# Mutating a nanobody against a Bet v 1 family protein

The target is a Bet v 1/major latex protein domain-containing protein from a flowering plant of the Pentapetalae.

Target sequence: MAEETPQIKWEGKSIVELKGPTADQIWPLLEDFCNINKWFPSIDVCNHVDGELGKPGLTRYCASKTLSTYGSYDEAVVRWVKERLLMINPAEKCLSYEVLENNSGFKSYVATMKVLEINGSDAGENGCKIEWSFIADPVEGWTLEDFSSFINFCLQSMGKNMEQDVLSG

Starting nanobody: EVQLVESGGGLVQAGGSLRLSCAASGSTFPTLTSRWYRQAPGKQRELVASINMYGITNYVDSVKGRFTISRDNAENTLYLQMNSLKPEDTAVYYCWDLYGDLLSPSYWGQGTQVTVSS

Co-folded model of the target and the binder:
């Protein structure tokens, strides 16, 4: 059987360091798959639409309703995506998900999120890292640098919001 | 929703100058990267210039030294200063913005015509 010509895939990884919150404090926030909008203000709606909580196949529907020019309460969706959990391993604080139907221009996108402990030289130092890696088909009109910088910005923003939430409460 | 509106195009003699503007409205997110593209008749759309959130710029070789991209974040406006214009710069010019908005990250303008006559 002849091998196909390899298709170009974009791959990358971004890391954010959170000062203060431990990995055990942060992991449950990511594990709560259908509430990701808590950490991304641009996402107005995040609904459980298929699959079983905590298991592969769990599917979330995420949408932005920030349509100030349209104003309406039920017809304002501009951009949306469905995402399906592929793997979740609480012991390793790791999950992966894929994009399904969407109107945001994604053809194939798989992300892996992992929460890592920080092993510093100082005993007892708090903190953790979140690693966001991806494998995706190119997005029309973008470069890999665009995509990588976009993912990194979103990760930094999510990390900041999670850090503030954990430390304030 | 974000709208990008280009202006400043028109007819100009070779050797002349134009300044294109792209006014953005409706976004509350930081702009990560802004670009100008152009599409000449019968050609594919091509990158002309880009500027990122740190102010780092890039240009296609054919416009280096003649075109300058800049951004006024207070006015949410992207600019392209085009000097020493040549007939081969004739095209519809489009702006494009990338935002830190996870679901609606990028937008195109509708384009403005630049025509450079001999």
């Amino acid at each position: 059987m002849a091998e196909e010509t390899p298709q170009i895939k974009w791959e990358g990884k971004s890391i954010v360091e959170l000062k203060g919150p431990t990995a055990d404090q942060i992991w449950p926030l990511l594990e709560d798959f259908c509430n990701i909008n808590k950490w991304f203000p641009s996402i107005d709606v995040c609904n459980h639409v298929d699959g079983e909580l905590g298991k592969p196949g769990l599917t979330r529907y995420c949408a932005s309703k920030t349509l100030s020019t349209y104003g309406s309460y039920d017809e304002a969706v501009v951009r949306w995506v469905k995402e399906r959990l592929l793997m979740i391993n609480p012991a390793e604080k790791c999950l992966s998900y894929e994009v399904l139907e969407n109107n945001s221009g994604f053809k194939s996108y798989v992300a892996t999120m992992k929460v890592l402990e920080i092993n510093g030289s100082d005993a007892g130092e708090n903190g953790c890292k979140i690693e966001w890696s991806f494998i995706a088909d190119p997005v029309e009109g973008w470069t890999l640098e665009d995509f990588s910088s976009f993912i990194n910005f979103c990760l930094q923003s999510m990390g900041k919001n999670m850090e503030q939430d954990v430390l304030s409460g | 929703e974000v709208q990008l509106v280009e202006s400043g195009g028109g007819l100009v003699q070779a050797g002349g100058s134009l300044r294109l503007s792209c006014a953005a409205s409706g976004s509350t997110f930081p702009t990560l990267t802004s670009r100008w593209y152009r599409q000449a008749p019968g050609k594919q759309r091509e990158l002309v210039a880009s500027i990122n959130m740190y102010g780092i710029t890039n240009y296609v070789d054919s416009v280096k030294g003649r075109f300058t991209i800049s951004r006024d974040n207070a006015e949410n406006t992207l600019y392209l200063q085009m000097n020493s214009l040549k007939p081969e710069d004739t095209a519809v010019y489009y702006c494009w913005d990338l935002y830190g908005d996870l679901l609606s990250p990028s937008y195109w303008g509708q384009g403005t015509q630049v025509t450079v006559s001999s």

The target's site combines a helical face carrying Glu145, Asp146, Phe150, Phe153 and Cys154, neighbouring loops with Phe40, Ser42, Ile43 and Trp142, and strands with Ala63, Ser64 and Arg79. It is largely hydrophobic, with acidic residues at one end of the helix. The nanobody meets it mainly through CDR1 and CDR3.

Numbering runs sequentially along each chain, without an antibody scheme, and all mutations are in the binder. Every structure and binding outcome here is a prediction, with no measured affinity behind it.

## Design 1: P30S+M53R+S104A+S106D

Predicted affinity is far lower than for the starting nanobody, and the complex cannot be modelled reliably. Originally, binder Pro30 rests against target Phe153, which Met53 also grazes, while binder Ser104 brushes target Arg79 and Ser106 hydrogen-bonds to target Trp142. Serine and arginine probably suit the phenylalanine less well, and aspartate may upset the tryptophan contact.

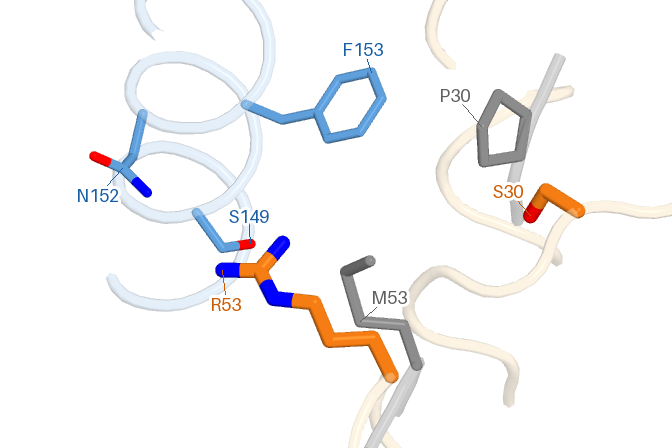
M53R and P30S, overlaid on the earlier pose near target Ser149, Asn152 and Phe153, with old side chains gray, new ones orange and target residues blue. In every panel, a dashed line is a polar contact in that particular model; the text goes by what most predictions agree on, which may be fewer bonds.

## Design 2: Y99L+G100D+L102R

This combination is expected to hurt badly, leaving no dependable binding geometry. Binder Tyr99 and Gly100 only skim the target's helix, but Leu102 nestles among target Phe40, Phe150 and Cys154. An arginine there would have to bury its charge, a plausible cause, although the new aspartate near target Phe153 could contribute.

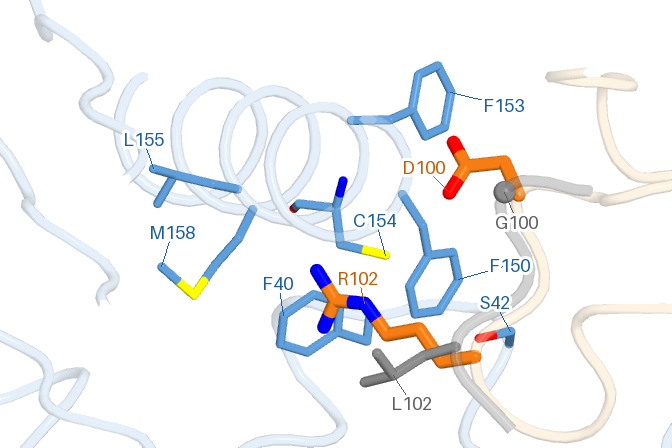
L102R and G100D, overlaid on the earlier pose near target Phe40, Phe150, Phe153 and Cys154.

## Design 3: F29L+L32F+W96H

The nanobody is predicted to bind much more weakly, and its placement becomes uncertain. In the starting complex, binder Phe29 lies against target Ser42, Leu32 against target Phe150 and Phe153, and Trp96 against target Trp142. A phenylalanine may crowd the space that leucine fills, while the other replacements offer less surface than the rings they displace.

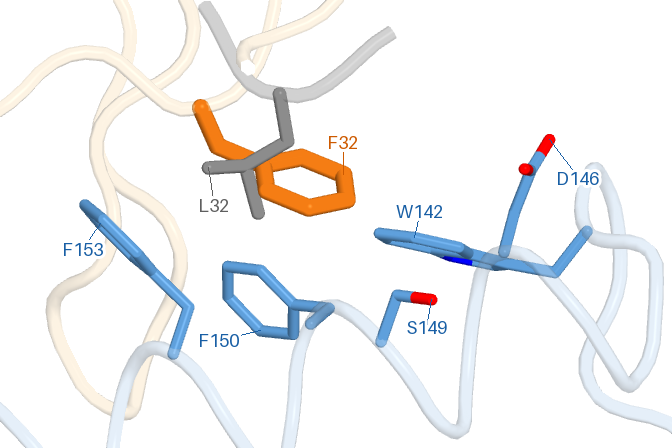
L32F beside target Trp142, Phe150 and Phe153.

## Design 4: L32I+Y99R+S104T

Predicted affinity falls steeply, with no trustworthy model of the complex. Of the binder residues replaced, only Leu32 makes substantial contact; Tyr99 and Ser104 sit at the margins of target Phe150 and Arg79. Isoleucine branches closer to the backbone and may fit the helix's phenylalanines poorly, but the old contacts do not clearly explain so large a drop.

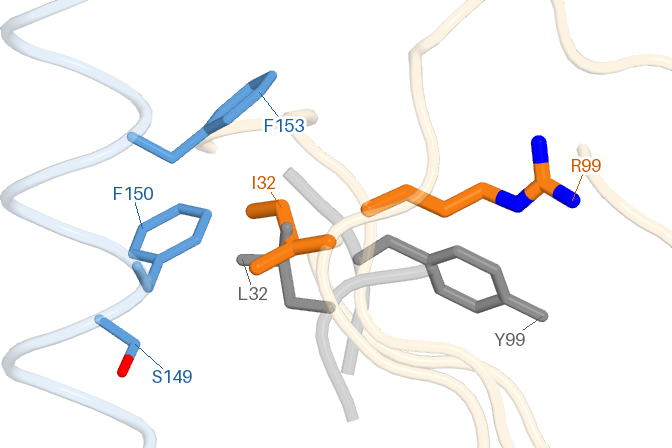
L32I and Y99R near target Ser149, Phe150 and Phe153.

## Design 5: F29K+G100D+L103I

These mutations are predicted to destabilize the complex severely, and no convincing arrangement emerges. Binder Leu103 normally fits among target Ile43, Ala63, Ser64 and Arg79, with its backbone hydrogen-bonded to target Ser104. Isoleucine could disturb that fit. The design also puts charges where binder Phe29 met target Ser42 and Gly100 approached target Phe153, so the cause stays open.

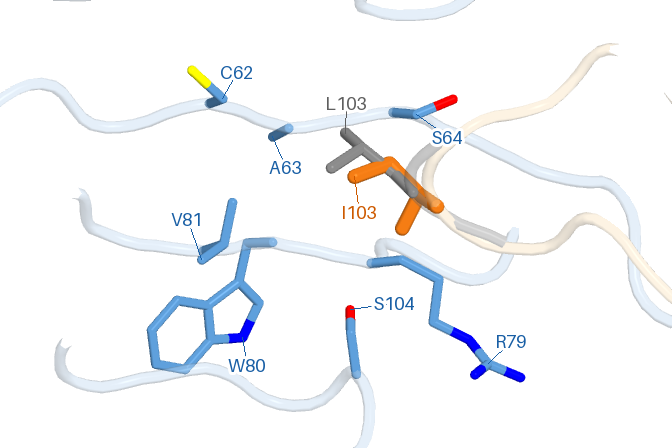
L103I among target Ala63, Ser64, Arg79 and Ser104.

## Design 6: T31V+T57I+L102P

Predicted affinity rises, making this the best design so far, and all three mutations carry forward. Binder positions 31 and 57 have no persistent contact with the target before or after. Pro102 keeps leucine's contact with target Phe40 and picks up Ile43, but gives up Phe150 and Cys154.

Proline keeps the position nonpolar and might stiffen CDR3, or the threonine replacements might act indirectly on the loops. The contacts alone do not account for the gain.

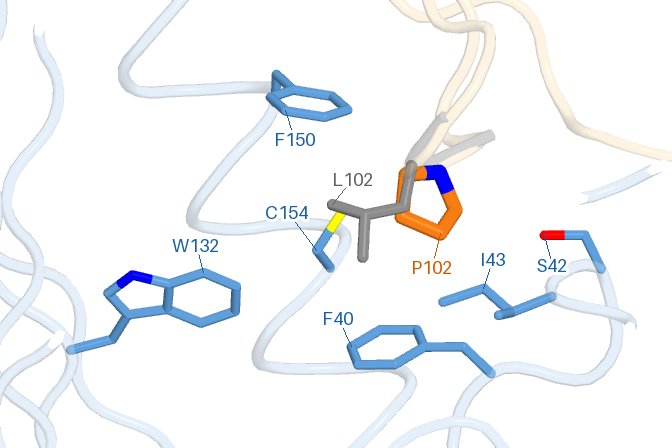
L102P among target Phe40, Ile43, Phe150 and Cys154.

## Design 7: F29N+W96F+D101T

Against design 6, predicted affinity is much lower, and the binding mode is unresolved. Binder Phe29 and Asp101 both engaged target Ser42, the former by packing and the latter by a hydrogen bond, while Trp96 lay against target Trp142 and Asp146. Shrinking both aromatic side chains may loosen separate parts of the interface at once.

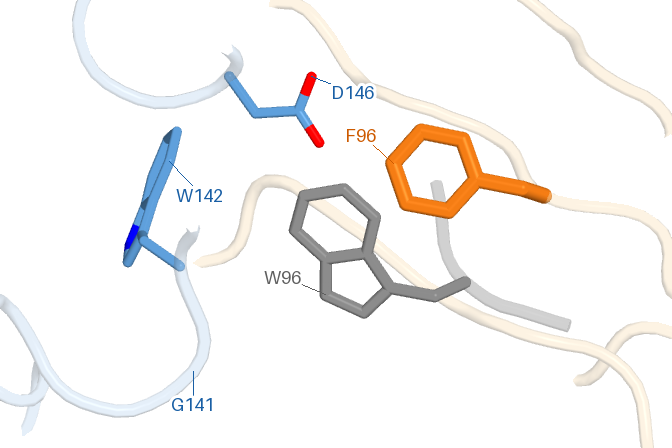
W96F near target Gly141, Trp142 and Asp146.

## Design 8: F29I+T33I+Y99E+G100T

Here predicted binding is far weaker, and the nanobody finds no well-defined position. Apart from Phe29 against target Ser42, the replaced binder residues made only glancing contacts: Thr33 with target Asp146, Tyr99 with Phe150, and Gly100 with Phe153 and Cys154. Glycine may permit a CDR3 turn that threonine resists, though losing the Phe29 ring could matter too.

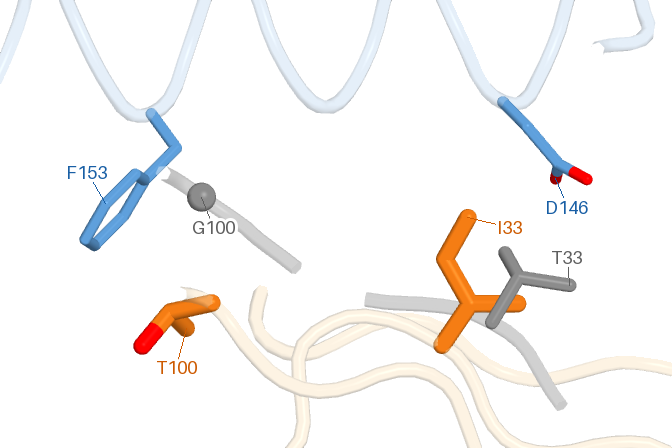
G100T and T33I near target Asp146 and Phe153.

## Design 9: P30D+W96L+D101S+S106V

A large loss of affinity is predicted, without a credible structure to inspect. Aspartate brings charge to where binder Pro30 met target Phe153. Around target Trp142, leucine offers less surface than binder Trp96, and valine lacks the hydroxyl of Ser106. The shorter binder Ser101 may also fail to reach target Ser42. Any of these could contribute.

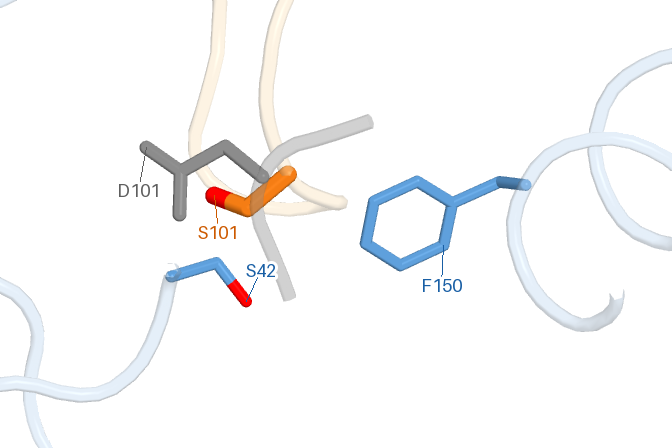
D101S near target Ser42 and Phe150.

## Design 10: L32V+D101G+S104D+Y107E

This set is expected to hurt greatly, and the modelled docking is unreliable. Valine may be too short to replace binder Leu32 against target Phe150 and Phe153, and glycine removes the Asp101 side chain next to target Ser42. The new acids replace binder Ser104, which grazed target Ser64 and Arg79, and Tyr107, which made no lasting contact.

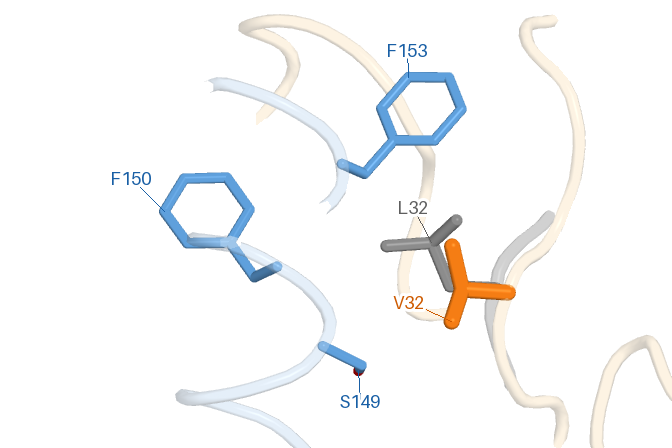
L32V, overlaid on the earlier pose beside target Ser149, Phe150 and Phe153.

## Design 11: L32F+N52Y+L98V+L103E

The complex is predicted to be strongly destabilized, with no clear orientation for the nanobody. Glutamate puts a charge into the partly nonpolar niche of binder Leu103, and nearby target Arg79 may not compensate. Binder position 32 again grows bulkier, Leu98 is shortened against target Trp142 and Asp146, and a large ring replaces Asn52 at the edge of target Glu145.

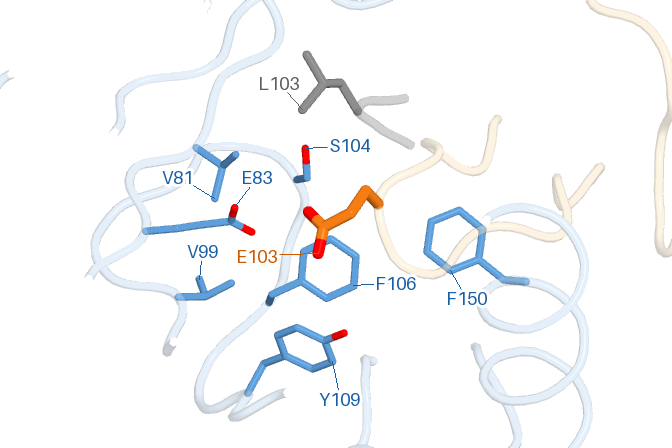
L103E, overlaid on the earlier pose near target Val81, Glu83, Ser104 and Phe106.

## Design 12: L32M+N52H+G100F+P105I

Predicted affinity drops sharply, and the partners cannot be placed together with confidence. Binder Leu32 and Pro105 both contacted target Phe150, with Pro105 also reaching Trp142, whereas Asn52 was peripheral. The new residues at 32, 100 and 105 are all hydrophobic, so shape seems a likelier problem than polarity: replacing both glycine and proline could remodel CDR3.

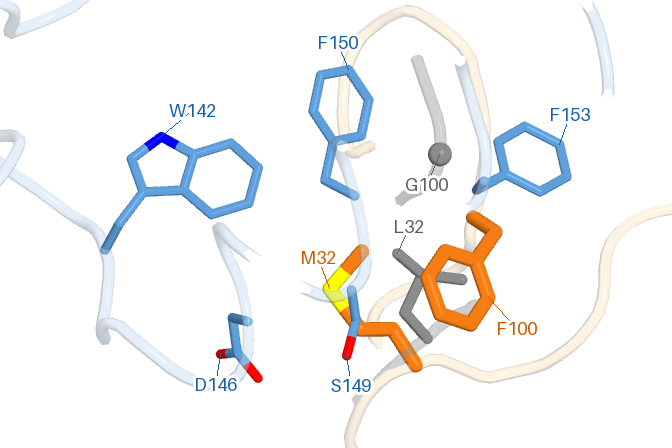
L32M and G100F near target Trp142, Phe150 and Phe153.

## Design 13: I56T+N58K+Y99R+P102L

This nanobody is predicted to bind more tightly than design 6 and becomes the best design so far, with all four mutations kept. Binder Lys58 forms a salt bridge with target Glu145, where asparagine had no regular partner. Restored Leu102 retains target Phe40 and Ile43, regains Phe150 and Cys154, and makes a backbone hydrogen bond to Ser42. Binder Thr56 remains out of steady contact, and Arg99 only brushes target Phe150, as tyrosine did.

Elsewhere, binder Phe29 gains target Pro41 and Leu98 gains target Phe150, while Asp101 loses its hydrogen bond to target Ser42. The salt bridge and fuller packing are plausible sources of the gain, but neither is isolated. Y99R also appeared in design 4, a reminder that a group's outcome is no verdict on each member.

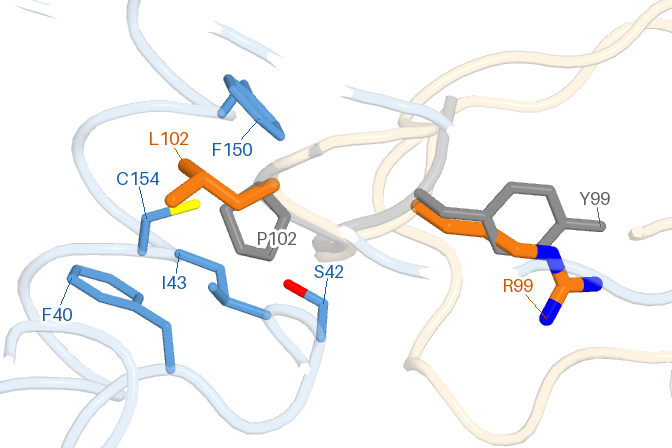
P102L and Y99R near target Phe40, Ser42, Ile43, Phe150 and Cys154.

## Design 14: P30T+L98S+R99V+L103D

Relative to design 13, predicted affinity falls a long way, and no reliable complex results. Binder Leu98 spanned target Trp142, Asp146 and Phe150, while Leu103 reached target Ile43 and the strands. Serine and aspartate probably leave both hollows underfilled. The design also alters binder Pro30 against target Phe153 and the lightly engaged Arg99.

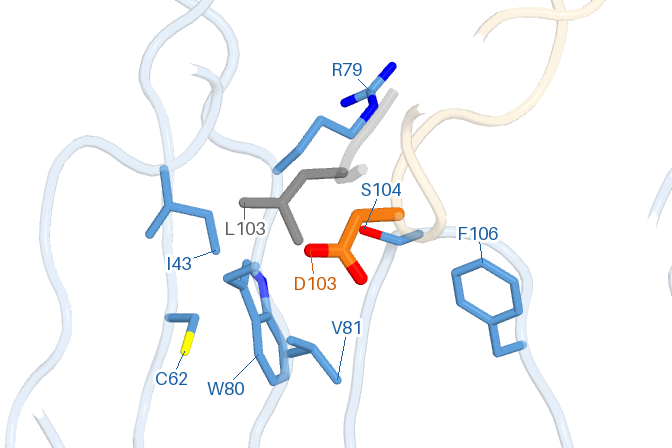
L103D, overlaid on the earlier pose near target Ile43, Arg79, Val81 and Ser104.

## Design 15: F29H+L32E+L103E

Much weaker binding is predicted, again with the geometry in doubt. Glutamates replace binder Leu32, beside target Phe150 and Phe153, and Leu103, beside target Ile43 and Ala63. Stripping water from those charges is likely to be costly. Histidine also offers a more polar ring than binder Phe29 to target Pro41 and Ser42.

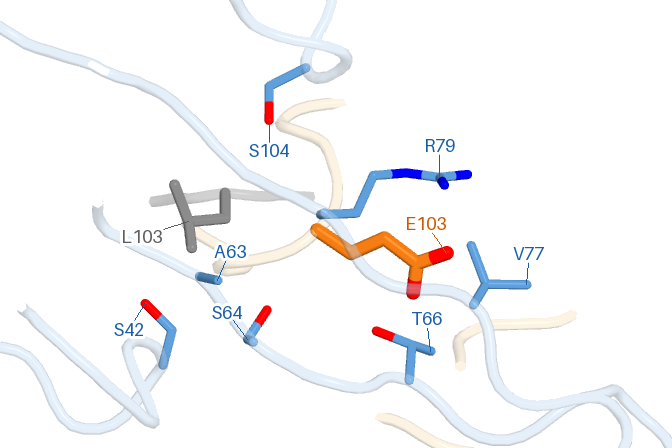
L103E, overlaid on the earlier pose near target Ala63, Ser64, Arg79 and Ser104.

## The final design and what the target wants

Design 13 is the best overall, with a confidently modelled interface and predicted affinity far above the start. Its net changes are T31V+I56T+T57I+N58K+Y99R.

Final nanobody: EVQLVESGGGLVQAGGSLRLSCAASGSTFPVLTSRWYRQAPGKQRELVASINMYGTIKYVDSVKGRFTISRDNAENTLYLQMNSLKPEDTAVYYCWDLRGDLLSPSYWGQGTQVTVSS

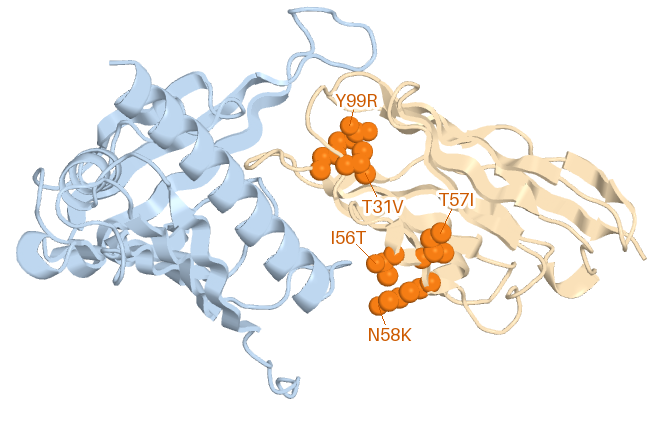
The final complex, with the target pale blue, the binder pale orange and side chains that differ from the start as orange spheres.

The predictions favor closely fitted nonpolar side chains over the target's aromatic patch. Binder Pro30, Leu32 and Met53 cover target Phe153, while Leu32, Leu98 and Pro105 meet Phe150. Binder Leu102 links the helix to target Phe40 and Ile43; proline is tolerated there, although leucine reaches further. Binder Leu103 fills the niche by the strands, and Phe29 lies over target Pro41 and Ser42.

Around this core, the models favor complementary polar groups: binder Arg35 with target Asp146, Lys58 with target Glu145, Glu1 with target Arg79, and a small hydrogen-bonding Ser106 at target Trp142.

They argue against charges at binder positions 32, 102 and 103, and for caution even with conservative swaps. Every design that replaced Phe29, Pro30, Leu32, Trp96, Gly100 or Leu103 is predicted to bind far more weakly, though always with other mutations present. The safer course appears to be keeping that core and seeking new contacts at its rim.